The target was a bacterial protein with a MarR-type helix-turn-helix domain. Its binding site was mostly helical and combined a broad hydrophobic surface with a polar, arginine-rich region. The starting design was a 66-residue minibinder with two helices joined by an acidic loop.

Target sequence: MLGTRKGAAQVSTAGSQDRAELTARITSAEEELHATAMRLVPILTVPGDLTLRQLQVLAMLRRTPDATGQALAETMGVSTPTVSGLVDRVASKGWVDRRPDPEDRRRVLLRLTAEGEALLTGMESPAAGVRERLLARLDEAELADLARLLDRMREEMEALAAEVVGPQDTT

Starting binder sequence: LSRAERTREFLSLAIFVLREIVVNYYKKKNGIDDDDDDDDVNNPEARQLFLRLYFSVSLFYYFFVQ

This is the structural model for those sequences.
């Protein structure tokens, strides 16, 4: 009955040094890549006078065009007077339009204007643009290597999922 | 849903969720308990954290999901 404690300590300290060093290098590279990417946050074009609550209104109207203020209030979990004030502000900025509901003229339908849509696109497109420009800086051999490695990771993720959940029958 | 529609859906949901997380964090930190209006406020720290988290989520989505 020898070495159980020593064996555990040896395994924890004497593991594959090359694998541990490569894994640490990957972790460090991922952290540095993210830190560098965060220096690009200023390219997000968000007006300085737009509140986060107002941004939520715009994002929800993009998902559900022609929503009523009542539907927004229910989804956002706020009062209808609060939504009315939010809508007044974003409409005054030209990001949202109002129009009467043709089936119930007492109701108002809300939708994004082209300016409101462009605001949300300005938040979405920078990340896509970063990806496109980063890949464009790699040569064909580097792109092929990246694609091969991503395919290998997908294959291993599928195997891991099968171990945890079981074989997939549906797709 | 198309790839573009799935992206729109995900990023719009991210805006909603991340705002709730960030604003509630700063409300607890500052002792504010008011969630009925749009005075979730030009708090520069909250706005910056929201933008960093949103961009992180967006990058993850475009690199690994889309």
């Amino acid at each position: 009955m020898l070495g159980t404690r020593k064996g555990a300590a040896q395994v924890s300290t004497a593991g594959s040094q090359d694998r541990a060093e490569l894994t640490a290098r990957i972790t460090s590279a991922e952290e540095e890549l993210h830190a560098t990417a965060m220096r690009l946050v200023p390219i997000l074009t968000v007006p300085g006078d737009l509140t986060l609550r107002q941004l939520q209104v715009l994002a929800m109207l993009r998902r559900t065009p022609d929503a009523t203020g009542q539907a927004l209030a229910e989804t956002m979990g706020v009062s209808t007077p609060t939504v009315s004030g939010l809508v007044d502000r974003v409409a005054s900025k030209g990001w949202v339009d109002r129009r009467p509901d043709p089936e119930d003229r007492r109701r108002v339908l809300l939708r994004l204007t082209a300016e409101g849509e462009a605001l949300l696109t300005g938040m979405e497109s920078p990340a896509a643009g970063v990806r496109e420009r980063l890949l464009a800086r790699l040569d064909e051999a580097e792109l092929a290597d990246l694609a091969r490695l991503l395919d290998r990771m997908r294959e291993e993720m599928e195997a891991l999922a099968a171990e945890v959940v079981g074989p997939q029958d549906t797709t | 849903l198309s790839r573009a529609e799935r992206t729109r859906e995900f990023l719009s949901l991210a805006i909603f969720v991340l705002r709730e997380i960030v604003v509630n964090y700063y409300k607890k930190k500052n002792g504010i308990d008011d969630d009925d209006d749009d005075d979730d406020v030009n708090n520069p720290e909250a706005r910056q954290l929201f933008l960093r988290l949103y961009f992180s989520v967006s990058l993850f989505y475009y690199f690994f999901v889309q």

The binder's first helix lay along target residues Leu52 to Arg63, and its loop reached toward the target's Arg53 and Arg89. Its second helix covered target residues including Met38, Leu44 and Ala127. Every structure and binding outcome described here came from prediction, and nothing was measured. Each mutant was made from, and compared with, the best design so far, called the baseline.

## Mutant 1: positions 58 and 62

In the second helix, Ser58 was changed to Lys and Tyr62 to Leu. Ser58 had grazed target Ala127, while Tyr62 had rested on target Ala127 and Ala128 and made a backbone hydrogen bond to Arg131. Predicted affinity fell sharply, and the binder could not be placed reliably. A long, charged lysine may have fitted poorly here, but its effect could not be separated from the leucine's.

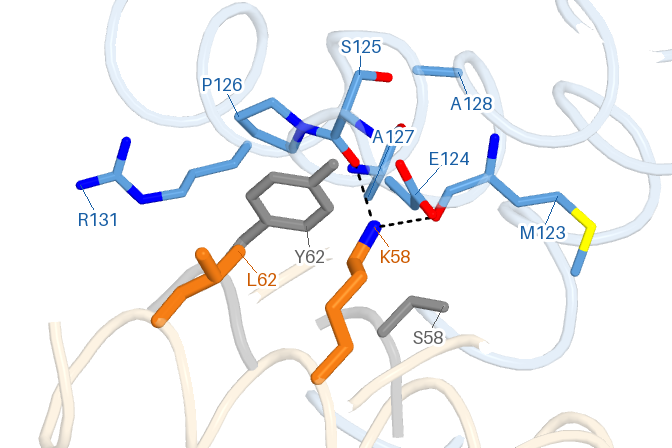
Ser58 to Lys and Tyr62 to Leu near target Ala127, Ala128 and Arg131, with old side chains gray, new ones orange and target residues blue. Throughout, dashed lines are the polar contacts of just the one model drawn; only those that persist from model to model count as bonds in the text.

## Mutant 2: positions 38 and 40

The loop received Asp38 to Asn and Asp40 to Glu. Asp38 had touched target Arg53 and Leu86, hydrogen-bonded to Gln54 and formed a salt bridge with Arg89; Asp40 had bonded to the Arg53 backbone. The modelled interaction was essentially unchanged. Asn38 made no lasting contact, but Glu40 lay against target Arg53 and bonded to the backbones of Leu52 and Arg53, possibly offsetting the loss.

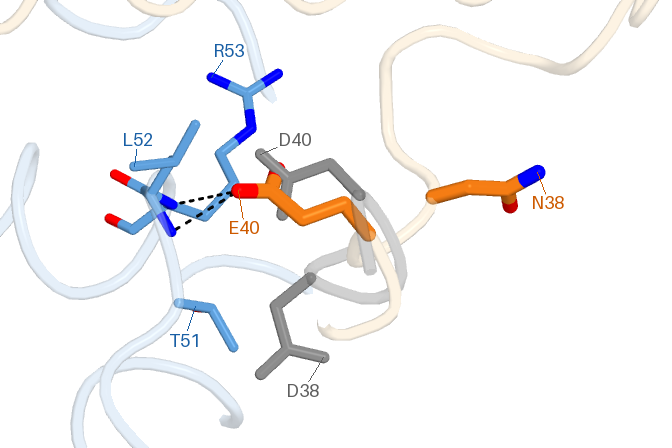
Asp38 to Asn and Asp40 to Glu near target Thr51, Leu52 and Arg53, with the old binder overlaid on the new pose.

## Mutant 3: position 8

Arg8, a first-helix residue lying against the like-charged target Arg62, was mutated to Glu. Predicted affinity held steady. Glu8 formed a salt bridge with Arg62, but water competes for charged groups, which may explain why the pairing brought no clear gain.

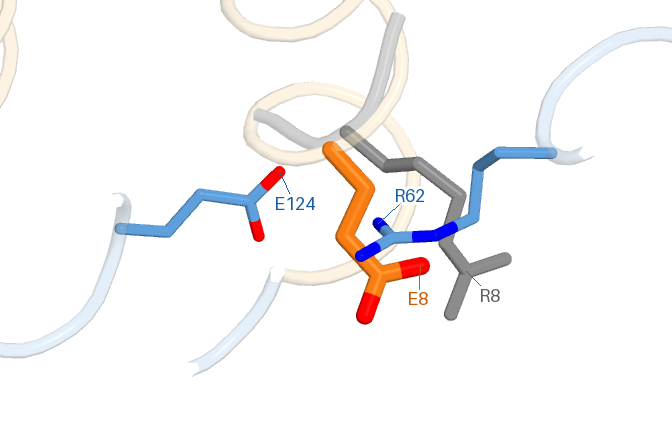
Arg8 to Glu beside target Arg62 and Glu124.

## Mutant 4: position 19

Arg19 to Tyr replaced a first-helix residue that had contacted target Leu52, Gln56 and the similarly charged Arg53. The mutant matched the baseline in silico. Tyr19 kept those neighbours and hydrogen-bonded to Arg53, but binder Phe16 and Glu20 lost their polar bonds to the target, perhaps cancelling any relief of repulsion.

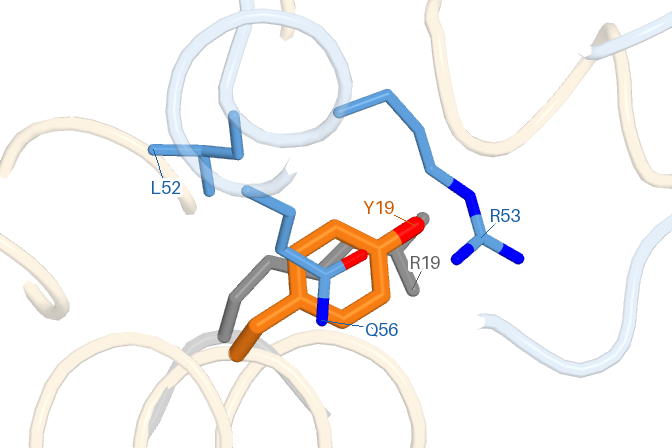
Arg19 to Tyr with target Leu52, Arg53 and Gln56.

## Mutant 5: positions 8 and 51

Arg8 to Glu was combined with Leu51 to Ala. Arg8 had touched target Arg62, and Leu51, in the second helix, had met target Leu44. This mutant was expected to be a weaker binder. Ala51 only brushed target Val41, Glu8 sat near the acidic target Glu117, and binder Asp38 lost its salt bridge. Since Arg8 to Glu alone had been neutral, the loss of leucine's hydrophobic packing was the likelier cause.

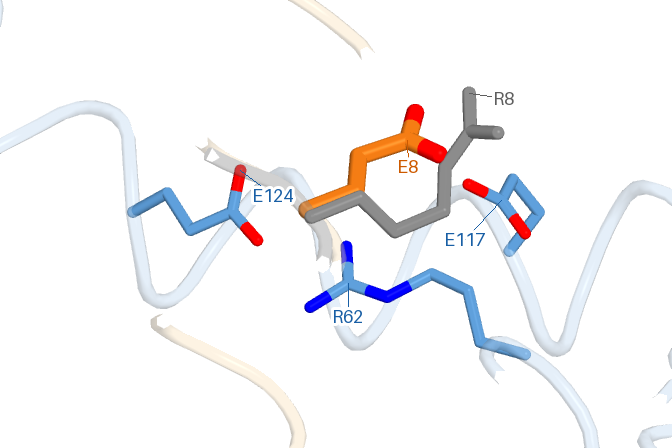
Arg8 to Glu among target Arg62, Glu117 and Glu124.

## Mutant 6: position 52

Arg52 to Glu reversed the charge of a second-helix residue resting on target Met38. Little changed in predicted affinity. Glu52 still lay against Met38, suggesting that this contact used the side chain's carbon stem and was indifferent to the sign of its charge.

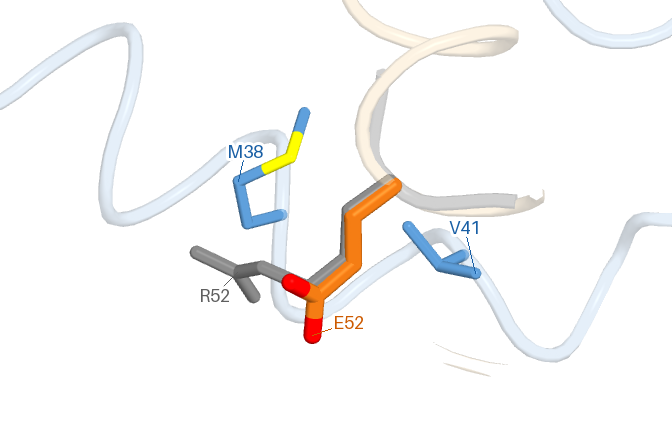
Arg52 to Glu next to target Met38 and Val41.

## Mutant 7: position 47

Arg47, early in the second helix, was changed to Phe. It had hydrogen-bonded to the backbone of target loop residues Pro47 and Leu50. The modelled interaction became much weaker. Phe47 found no stable partner, the binder shifted, and its Phe16 lost contacts in the other helix. A phenyl ring cannot donate arginine's hydrogen bonds, which had probably helped to position the whole binder.

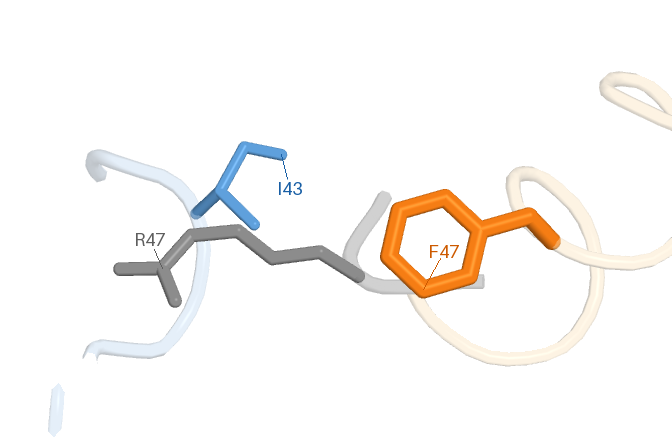
Arg47 to Phe near target Ile43, with the old binder overlaid on the new pose.

## Mutant 8: position 42

Asn42 to Asp altered a loop residue that had no consistent contact with the target. Predicted affinity rose, and this mutant became the baseline. Asp42 settled against target Thr51 and Leu52 and hydrogen-bonded to the Leu52 backbone. A carboxylate is a good acceptor for a backbone NH, and this attachment apparently outweighed binder Asp38's loss of contact with target Leu86 and Arg89.

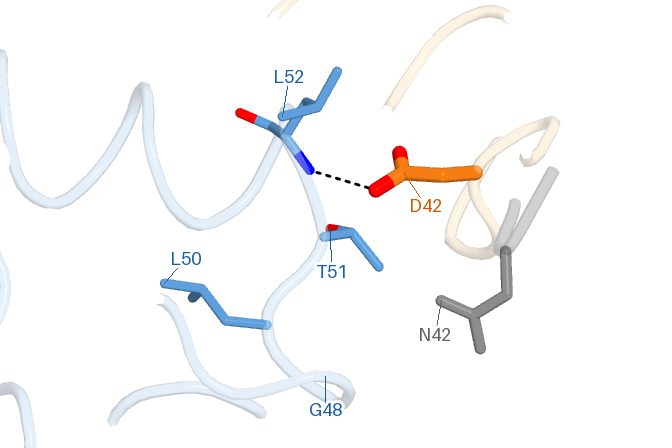
Asn42 to Asp beside target Gly48, Leu50, Thr51 and Leu52.

## Mutant 9: position 12

In the first helix, Ser12 to Val changed a residue nestled against target Ala59 and Arg63. The mutant performed about as well as the baseline in silico. Val12 retained only the Ala59 contact, so the extra hydrophobic bulk seemed to find little to cover.

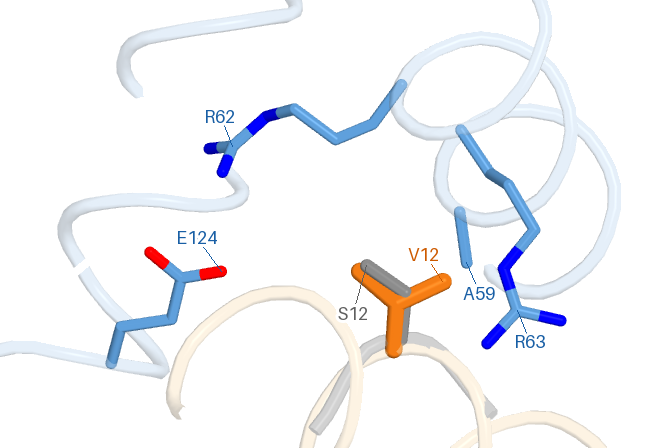
Ser12 to Val with target Ala59, Arg62 and Arg63.

## Mutant 10: positions 50 and 55

Phe50 to Ser and Phe55 to Ile were made together in the second helix. Phe50 had covered target Leu52 and Leu55, and Phe55 had sat among target Met38, Leu40, Val41, Leu44, Pro126 and Ala127. The result was expected to be a far weaker binder, and no dependable binding geometry emerged. Removing both rings probably hollowed out the hydrophobic centre of the interface, although neither mutation was tested alone.

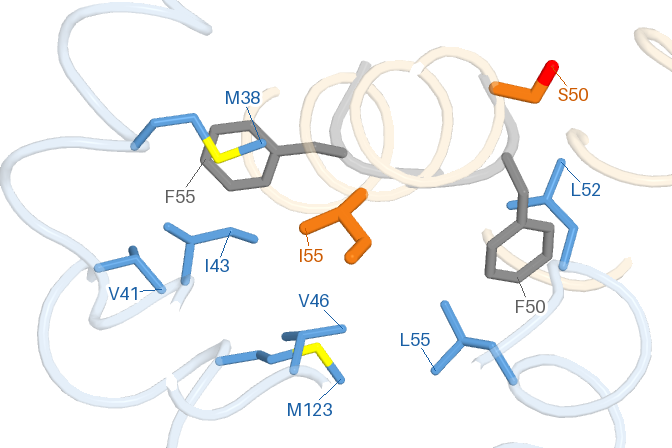
Phe50 to Ser and Phe55 to Ile among target Met38, Val41, Leu52, Leu55 and Met123.

## Mutant 11: position 63

Phe63 to Tyr added a hydroxyl to a ring that had lain against target Arg131 and Leu134, near the end of the second helix. The mutant underperformed in silico. Tyr63 made only glancing contact with target Arg131 and Leu150, perhaps because the polar hydroxyl could not be accommodated where the plain ring had sat.

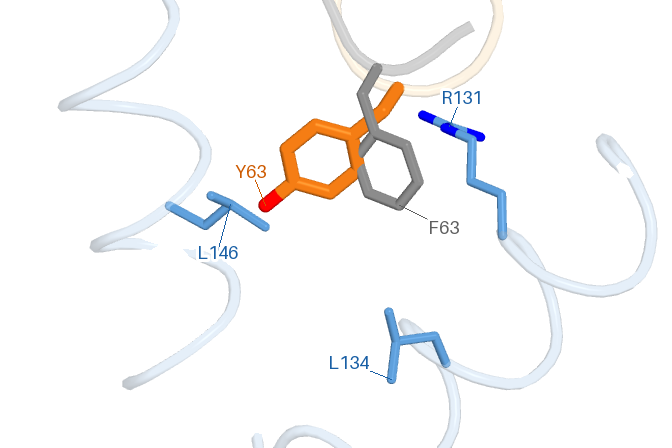
Phe63 to Tyr near target Arg131, Leu134 and Leu146.

## Mutant 12: positions 9 and 16

The first helix received Glu9 to Gln and Phe16 to Ile. Glu9 had formed a salt bridge with target Arg63. Phe16 had touched target Gln56, Met60, Thr75 and Met76, with a backbone hydrogen bond to Gln56. The modelled interaction got stronger, and both mutations joined Asp42 in the baseline.

Gln9 made side-chain and backbone hydrogen bonds with target Arg63, while Ile16 kept the Gln56 bond and fitted against Gln56, Ala59 and Met60. Binder Ser12 gained a hydrogen bond to target Arg62 and binder Leu13 reached Arg63, although binder Ile15 and Arg19 parted from Gln56. The helix may have seated better around the compact isoleucine, but neither mutation could be credited separately.

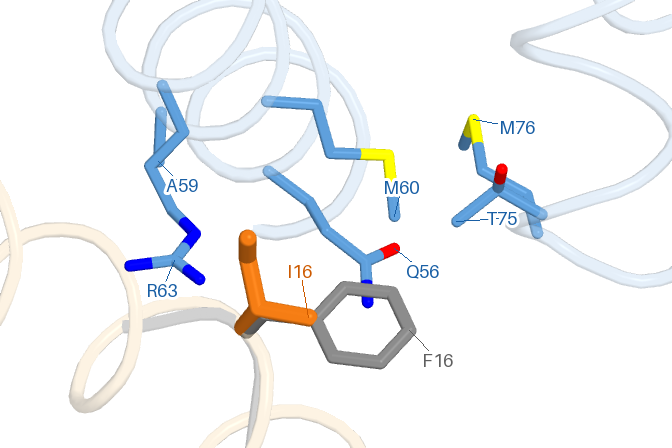
Phe16 to Ile among target Gln56, Ala59, Met60 and Met76.

## Mutant 13: position 20

Glu20 to Asp shortened a first-helix side chain that had a salt bridge with target Arg53 and a hydrogen bond to Gln56. Predicted affinity stayed level. Asp20 preserved both interactions, suggesting that either acid had enough reach.

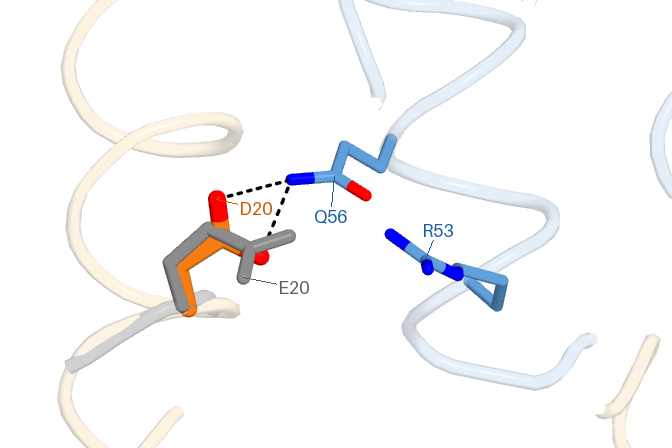
Glu20 to Asp beside target Arg53 and Gln56.

## Mutant 14: position 40

Asp40 to Asn removed a charge from the loop. In the current baseline, Asp40 had hydrogen-bonded to target Thr51 and Gln54, touched Leu86 and formed a salt bridge with Arg89. The modelled interaction remained about as strong. Asn40 merely skimmed target Thr51 and Arg89, while binder Asp39 took up contact with Leu86. The aspartate-rich loop may have been flexible enough to compensate.

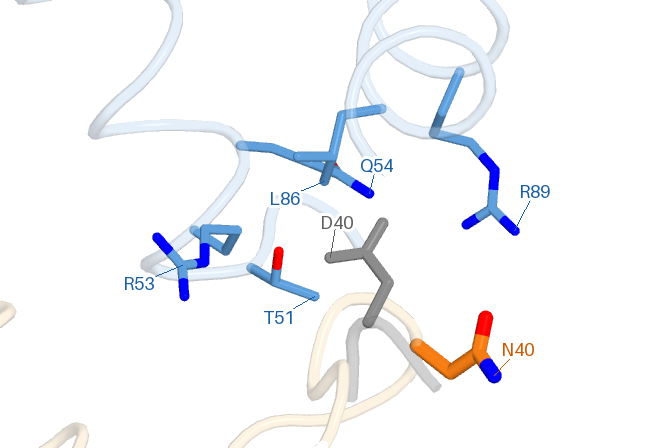
Asp40 to Asn with target Thr51, Gln54, Leu86 and Arg89.

## Mutant 15: position 56

Ser56, which had hydrogen-bonded to target His34 from the middle of the second helix, was mutated to Pro. A large fall in predicted affinity followed. Pro56 touched target Met38 instead, binder Ile16 lost its hold on target Gln56, and binder Glu20 lost its salt bridge. Proline lacks both serine's hydroxyl and the backbone NH that sustains a helix, so distortion may have spread across the interface.

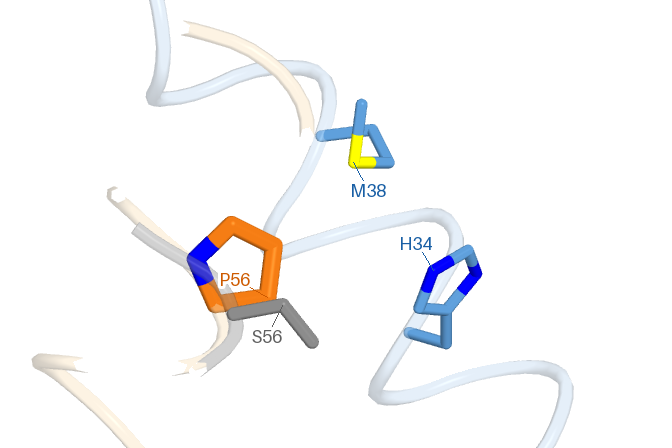
Ser56 to Pro near target His34 and Met38.

## Mutant 16: positions 35 and 62

Asp35 to Lys was paired with Tyr62 to Phe. Asp35, in the loop, had no regular partner, whereas Tyr62 had contacted target Ala127, Ala128 and Arg131. In silico, the mutant was on a par with the baseline. Lys35 remained unengaged, and Phe62 reproduced tyrosine's packing and backbone hydrogen bond, so the hydroxyl appeared dispensable.

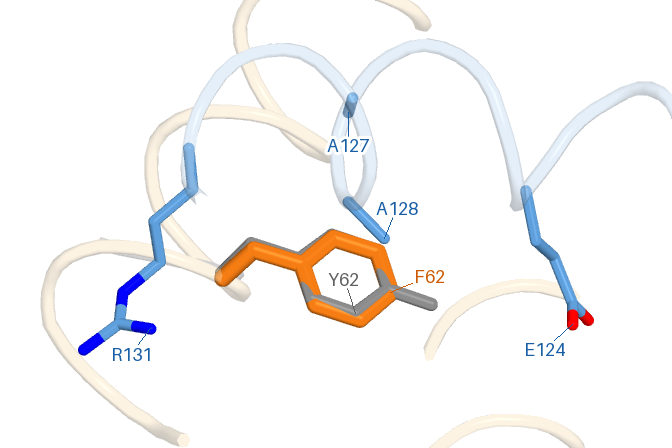
Tyr62 to Phe beside target Ala127, Ala128 and Arg131.

## Mutant 17: positions 13 and 20

Leu13 to Pro and Glu20 to Pro both lay in the first helix. Leu13 had leaned on target Arg63, and Glu20 had bonded to target Arg53 and Gln56. The modelled interaction weakened. Pro13 still touched Arg63, but Pro20 scarcely reached Gln56, and binder Gln9 lost its Arg63 contacts. Helix distortion and loss of the acid were both plausible causes.

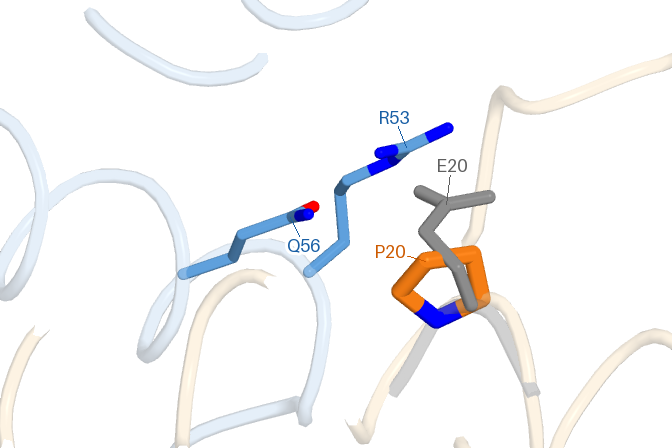
Glu20 to Pro with target Arg53 and Gln56.

## Mutant 18: position 62

Tyr62 to Met replaced the ring over target Ala127 and Ala128 with a flexible chain. Predicted affinity was about the same. Met62 covered both alanines and kept the backbone hydrogen bond to target Arg131, while binder Tyr54 gained contacts with target Leu44 and the Met123 backbone. An aromatic ring thus seemed unnecessary. This pointed toward Lys58 as the problem in mutant 1, although branched leucine might have fitted differently.

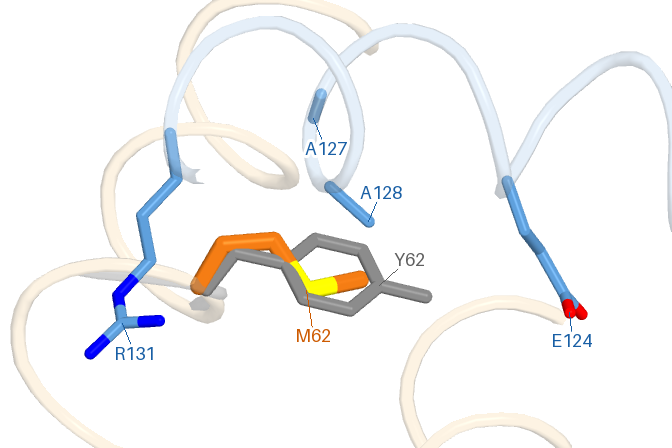
Tyr62 to Met near target Glu124, Ala127, Ala128 and Arg131.

## The resulting design and the target's preferences

The best design was mutant 12, which carried Glu9 to Gln, Phe16 to Ile and Asn42 to Asp. It outperformed the starting design in silico, and its interface was predicted with confidence.

Final binder sequence: LSRAERTRQFLSLAIIVLREIVVNYYKKKNGIDDDDDDDDVDNPEARQLFLRLYFSVSLFYYFFVQ

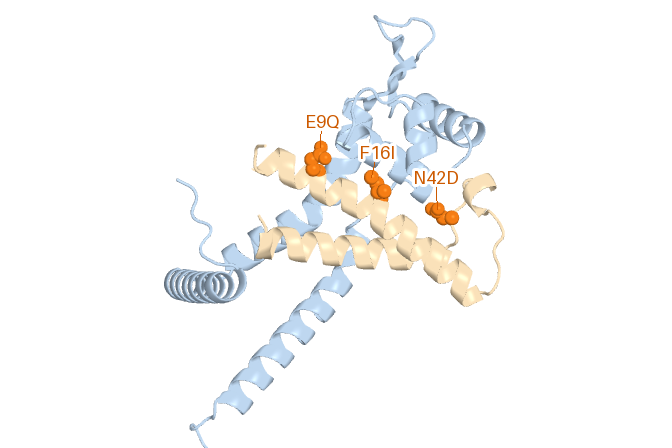
The final complex, with the target pale blue, the binder pale orange and side chains that differ from the start shown as orange spheres.

The predictions favored a second helix that presented large hydrophobic side chains: Phe50 and Phe55, tested only as a pair, along with Phe63 and probably Leu51. They also favored Arg47 as a hydrogen-bond donor to the target's loop backbone. Binder position 62 accepted Tyr, Phe or Met, and position 52 accepted either charge.

Toward the target's arginine-rich region, the models preferred Asp42 in the binder's loop, bonded to the backbone of target Leu52, and Gln9 together with Ile16 in the first helix. Either acid served at binder position 20. Charge matching alone was a poor guide, since removing like-charge pairs at binder positions 8 and 19 brought no predicted gain, and losing the salt bridge at position 40 had no clear cost.

The changes to avoid, according to the predictions, were trimming the binder's hydrophobic centre, replacing Arg47 with a nonpolar ring, adding a hydroxyl to Phe63, combining Lys58 with Leu62, and placing prolines within either helix.